# A nanobody against a HicB family antitoxin

The starting design was a 119-residue nanobody modelled against a HicB family antitoxin from the Terrabacteria group, possibly just one domain of that protein. All structures and outcomes here came from computer predictions, and none was measured at the bench.

Target sequence: MKLDDALKATYPITIIPAQEGGYVAVFPDLPGLLTQAETLEELMVMAEDAKRGWMEVVSAQGQDIPAPGSGGDVDTYSGKFNLRVPKTLHRDLARRAEREGVSLNQWAVTLLAEGNRAG

Starting nanobody: EVQLVESGGGLVQPGGSLRLSCAASGFNFRFYIMSWVRQAPGKGLEWVSYIMDLLGLTNYADSVKGRFTISRDNSKNTLYLQMNSLRAEDTASYYCARSPTTFLFRAVWGQGTLVTVSS

Residues are numbered sequentially along each chain, not by an antibody scheme. The nanobody's CDR1 lay near target Glu20, Gln36 and Glu38, while CDR2 mainly covered the strand surface around target Val24. CDR3 hydrogen-bonded along target Gly32 to Gln36 and rested against the helix bearing Asp49, Ala50, Gly53 and Trp54. Each trial was made on, and compared with, the current lead, initially this design.

## CDR3 at the helix and CDR1 near Glu38

Trial 1 put lysine in place of Phe105 in CDR3, and predicted affinity decreased. The phenyl ring had rested on target Asp49, Ala50 and Gly53. Lysine touched only Asp49, without forming a salt bridge, and binder Arg30 lost its packing on target Glu20. The new charge apparently did not repay the lost coverage.

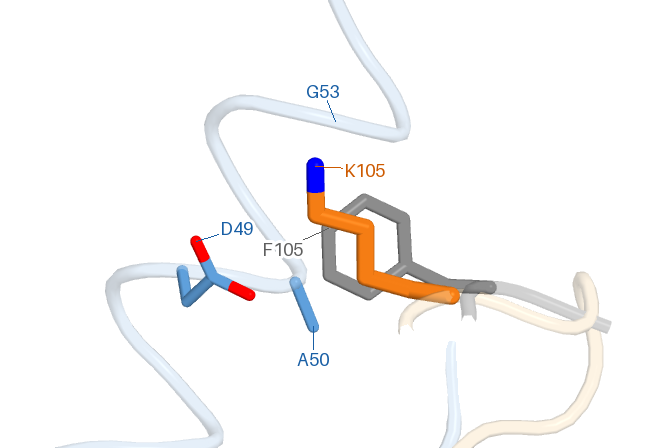
Lysine (orange) in place of binder Phe105 (gray), with target Asp49, Ala50 and Gly53 (blue). In every panel, a dashed line is a polar contact in that particular model; the text counts only contacts that most of the models share.

With histidine in place of Phe31 in CDR1, trial 2 left predicted affinity about the same. Histidine kept the backbone hydrogen bond to target Gln36, but exchanged packing on Gly21, Gly22 and Glu38 for a hydrogen bond to Glu38. Binder Arg30 again stopped packing on target Glu20. The gains and losses may have cancelled, and phenylalanine stayed.

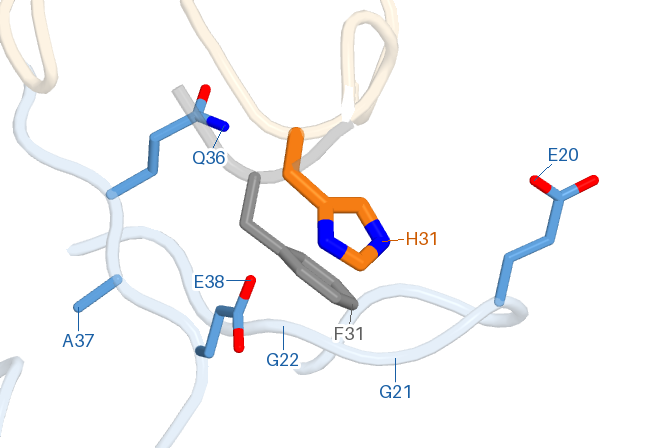
Histidine in place of binder Phe31, near target Gly21, Gly22, Gln36 and Glu38.

Tyrosine in place of Phe105, in trial 3, was expected to make little difference. Its ring covered the same target residues, Asp49, Ala50 and Gly53, and it added a hydrogen bond to Asp49. Such a bond competes with water, which may be why it brought no clear gain. The starting design remained the current lead.

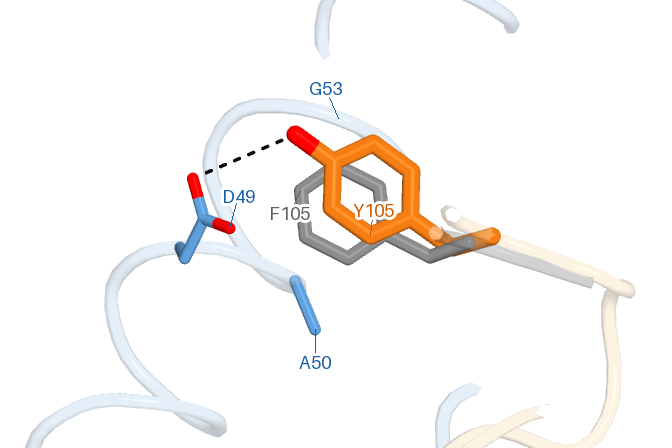
Tyrosine in place of binder Phe105, beside target Asp49, Ala50 and Gly53.

Trial 4 placed glycine at CDR3 position 102, replacing threonine, and was predicted to impair binding. Thr102 had packed on target Leu34, paired backbones with it, and hydrogen-bonded through its side chain to the backbone of Gly32 and Leu34. Glycine has no hydroxyl and makes loops more flexible, but its placement was too uncertain to say which contacts survived.

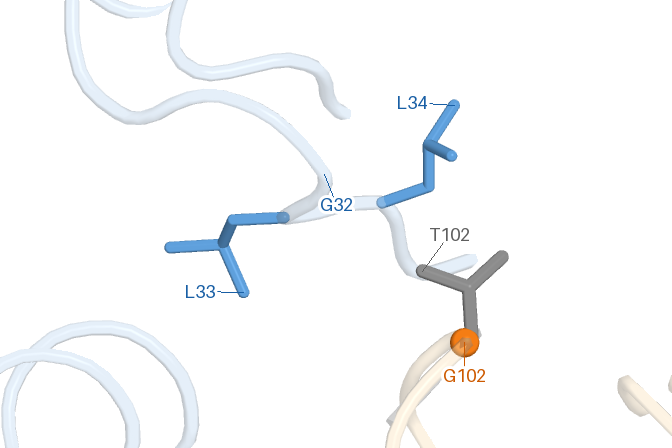
Glycine in place of binder Thr102, with target Gly32, Leu33 and Leu34.

Predicted affinity increased in trial 5, with methionine in place of Phe31. Methionine retained the backbone bond to target Gln36 and the packing on Gly22 and Glu38, giving up Gly21. A flexible chain may settle here more easily than either ring did, though the contacts alone did not explain the gain. This design became the current lead.

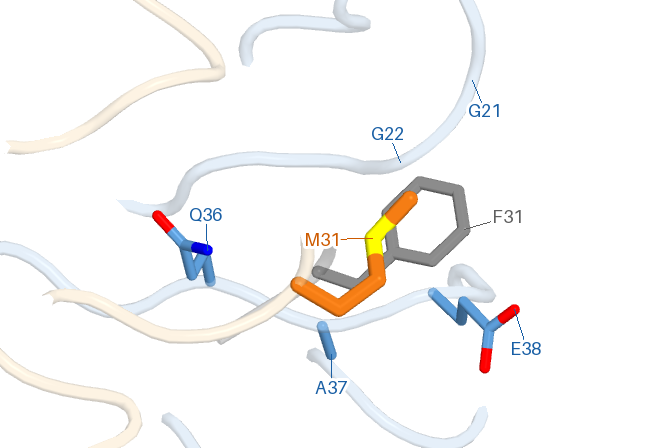
Methionine in place of binder Phe31, among target Gly21, Gly22, Gln36 and Glu38.

## CDR3 between the target's loop and helix

Trial 6 combined asparagine in place of Thr101 with isoleucine in place of Phe103, and the pair was predicted to improve binding. Asn101 kept threonine's contact with target Thr35 and also reached Ala50. Ile103 stayed on the hydrophobic side chains of target Leu33 and Trp54 but left Ala50 and Gly53, while binder Phe105 also lost Ala50. This trial could not separate the mutations' effects, and both were carried forward.

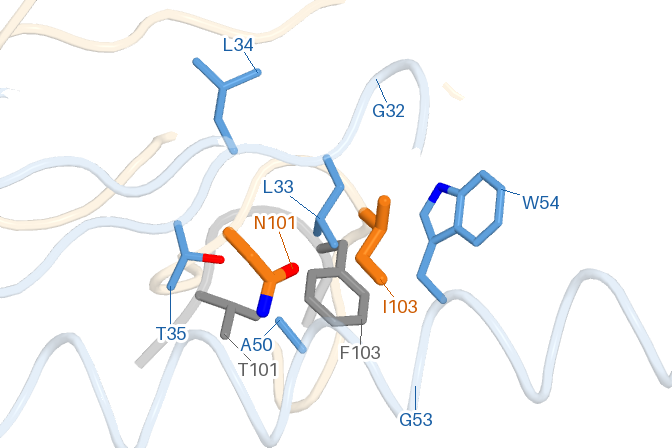
Asparagine and isoleucine in place of binder Thr101 and Phe103, with target Leu33, Thr35, Ala50 and Trp54.

Aspartate in place of Ile103, in trial 7, was expected to hurt badly. Where isoleucine had packed on target Leu33 and Trp54, aspartate only grazed them and Ala50. A short, charged side chain is costly to strip of water and probably offered this nonpolar patch little in return.

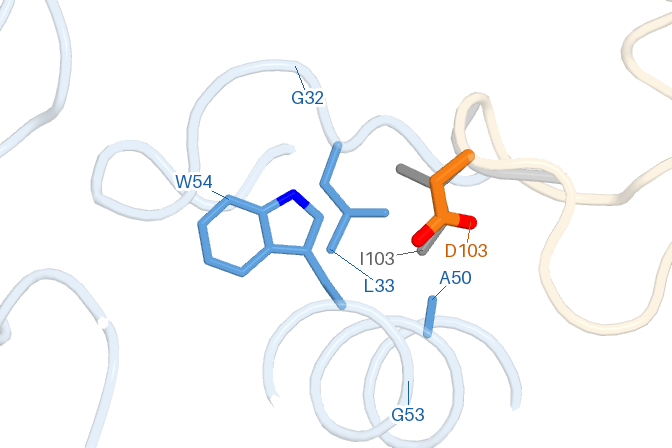
Aspartate in place of binder Ile103, facing target Leu33, Ala50 and Trp54.

In trial 8, valine in place of Ile103 together with alanine in place of Arg106 sharply decreased predicted affinity. Valine still packed on target Leu33 and Trp54, but alanine lost arginine's packing and salt bridge with Asp49. Binder Pro100 came away from target Gln36 and Met46, and binder Phe105 from Asp49. New contacts, from binder Arg30 to target Glu20 and binder Asn101 to target Leu33, did not compensate. The missing salt bridge was a plausible cause, but neither mutation was tested alone.

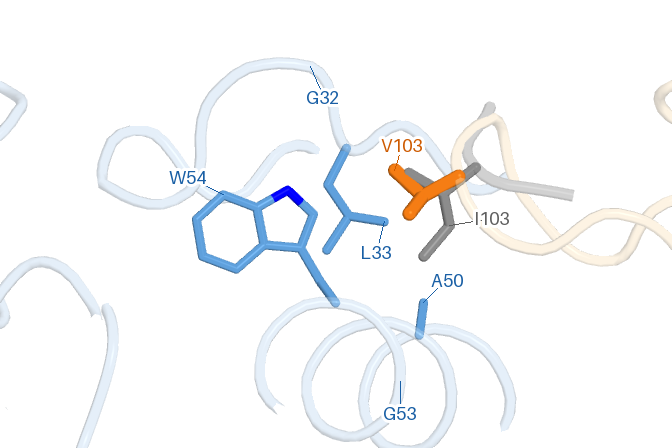
Valine in place of binder Ile103, with target Leu33 and Trp54.

Trial 9 introduced arginine in place of Ile103, and predicted affinity was roughly unchanged. Arginine packed on target Gly32, Leu33 and Trp54 and hydrogen-bonded to the backbone of target Pro31 and Gly32. Binder Phe105 shifted from target Asp49 toward Ala50, Trp54 and Val57. Arginine's long hydrocarbon stem probably stood in for isoleucine while its charged tip found polar partners. The current lead kept Ile103.

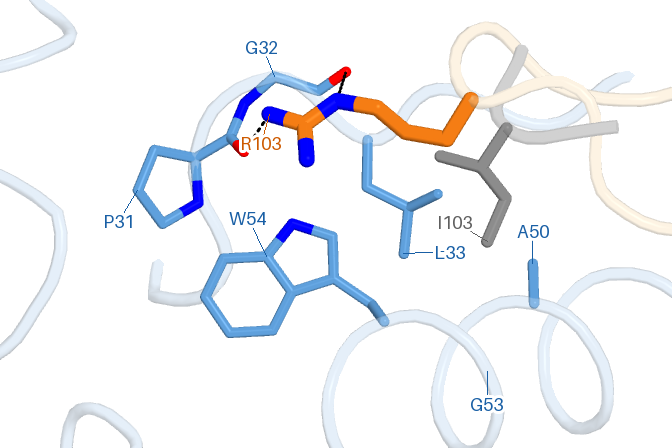
Arginine in place of binder Ile103, with target Pro31, Gly32, Leu33 and Trp54.

Valine in place of Thr102, in trial 10, was predicted to impair binding severely. Valine preserved the backbone pairing with target Leu34 and packed on Leu33 and Leu34, but the side-chain hydrogen bonds to Gly32 and Leu34 disappeared. Since valine is nearly threonine's shape, with a methyl for the hydroxyl, the result pointed to that hydroxyl as an anchor.

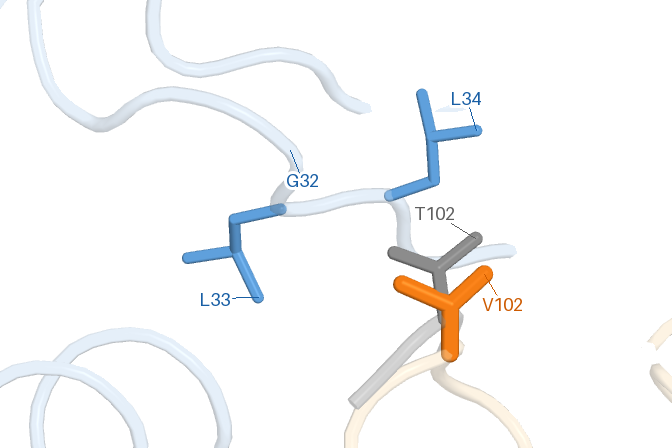
Valine in place of binder Thr102, alongside target Gly32, Leu33 and Leu34.

## The strand surface and the patch at Trp54

Trial 11 put tyrosines in place of Leu54 and Leu57 in CDR2, a combination expected to hurt. Tyr54 kept leucine's contacts with target Ala18 and Val24 and reached Ile16, but lost Gly22 and Gln36. Leu57 had only brushed target Leu34 in the current lead, and Tyr57 found no stable partner. Binder Leu55 left target Val24, and the backbone bond to target Gln36 passed from binder Met31 to Arg30. The added bulk may have displaced both loops.

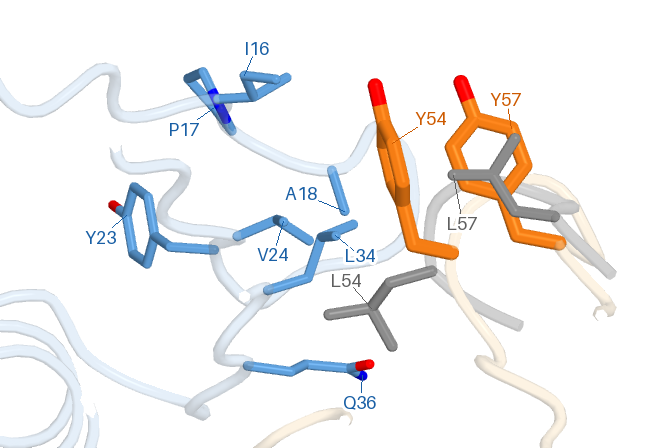
Tyrosines in place of binder Leu54 and Leu57, with target Ile16, Ala18, Val24, Leu34 and Gln36.

Predicted affinity decreased in trial 12, with leucine in place of Ile33 in CDR1. Isoleucine's packing on target Gln36 gave way to a backbone hydrogen bond, and binder Met31 lost target Gly22. The two side chains are isomers, so isoleucine's branch close to the backbone may have mattered for the fit.

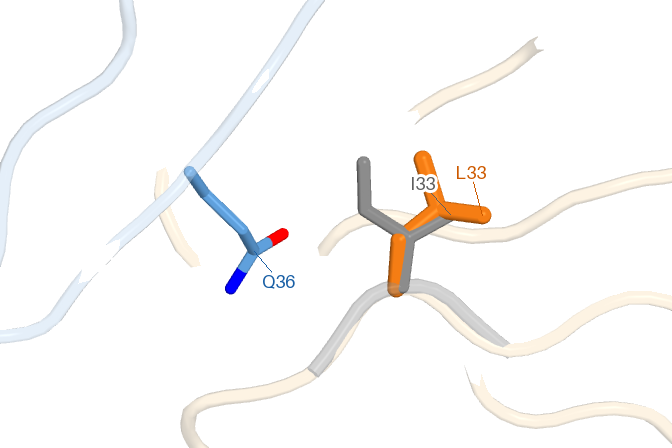
Leucine in place of binder Ile33 beside target Gln36, with the old binder laid onto the new pose.

Serine in place of Ile103, in trial 13, brought a large decrease in predicted affinity. Serine touched target Trp54 but no longer Leu33, and binder Met31 lost target Gly22. Like aspartate, it was probably too short and polar to cover the patch.

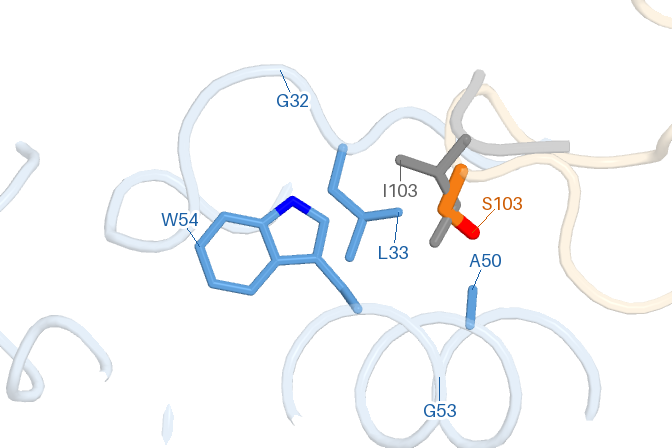
Serine in place of binder Ile103, near target Leu33 and Trp54.

Trial 14 paired glutamine in place of Leu55 with tyrosine in place of Leu57, and was predicted to impair binding. Leu55 had packed on target Val24, whereas glutamine merely skimmed Ile16, Pro17, Ala18 and Val24. Tyr57 did pack on target Leu34 this time. A polar amide may have suited this nonpolar surface poorly, although either mutation could have been responsible.

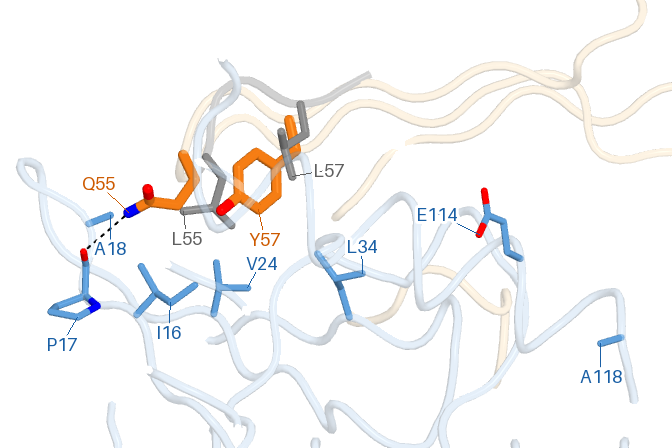
Glutamine and tyrosine in place of binder Leu55 and Leu57, with target Ile16, Ala18, Val24 and Leu34.

Phenylalanine in place of Ile103, in trial 15, was expected to hurt. This restored the original residue while keeping Asn101, showing that isoleucine was preferred in that setting. Both side chains packed on target Leu33 and Trp54, so the contacts did not explain the difference.

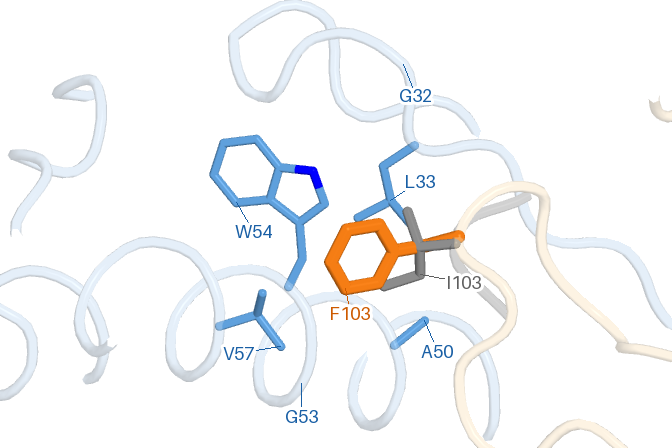
Phenylalanine in place of binder Ile103, against target Leu33 and Trp54.

## The acidic side of the helix

Trial 16 put arginine in place of Phe105 and was predicted to improve binding. Arginine kept the ring's packing on target Asp49 and Gly53, added salt bridges with Asp49 and Glu56, and hydrogen-bonded to the Asp49 backbone. Binder Ile103 also gained target Gly53. Arginine's flat, far-reaching tip could apparently both cover the helix and engage its acids, which lysine had not managed in the starting design. The mutation was kept.

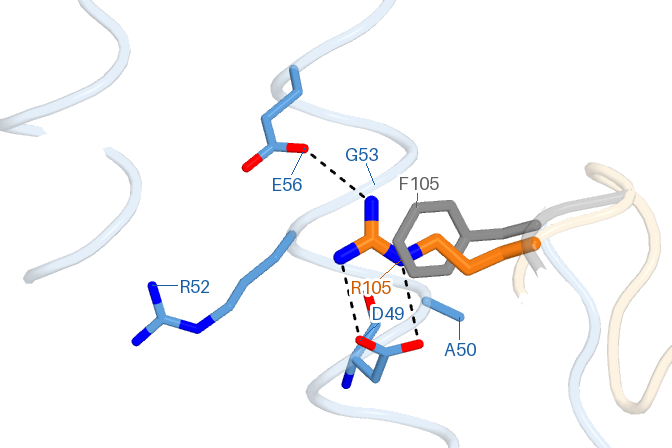
Arginine in place of binder Phe105, with target Asp49, Gly53 and Glu56.

## What the target wants from a binder

The best design carried Met31, Asn101, Ile103 and Arg105. Its interface was modelled with confidence, and its predicted affinity was far above that of the starting design.

Final nanobody: EVQLVESGGGLVQPGGSLRLSCAASGFNFRMYIMSWVRQAPGKGLEWVSYIMDLLGLTNYADSVKGRFTISRDNSKNTLYLQMNSLRAEDTASYYCARSPNTILRRAVWGQGTLVTVSS

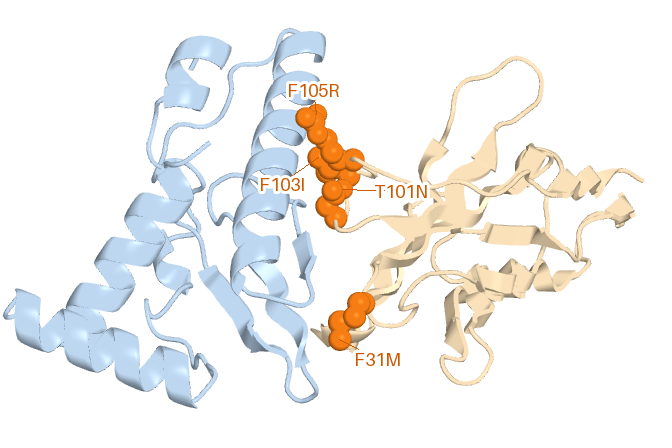
The final complex, with the target pale blue, the binder pale orange and the side chains that differ from the start as orange spheres.

The predictions favored a CDR3 fastened to the backbone of target Gly32 and Leu34 by the hydroxyl of Thr102, with neither glycine nor valine an adequate substitute. Binder position 103 needed enough hydrocarbon to cover target Leu33 and Trp54: isoleucine and arginine did comparably, phenylalanine less well, and short polar residues very poorly. At target Asp49 and Glu56, the predictions favored arginine at binder position 105, rather than simply any positive charge. Arg106 appeared worth retaining, though it was changed only as part of a pair, and Asn101's own contribution remained unresolved.

On the strand side, the predictions favored flexible Met31 and branched Ile33 near target Gln36, with the CDR2 leucines left in place over target Val24. The paired mutations that brought bulkier or more polar side chains into CDR2 were changes to avoid.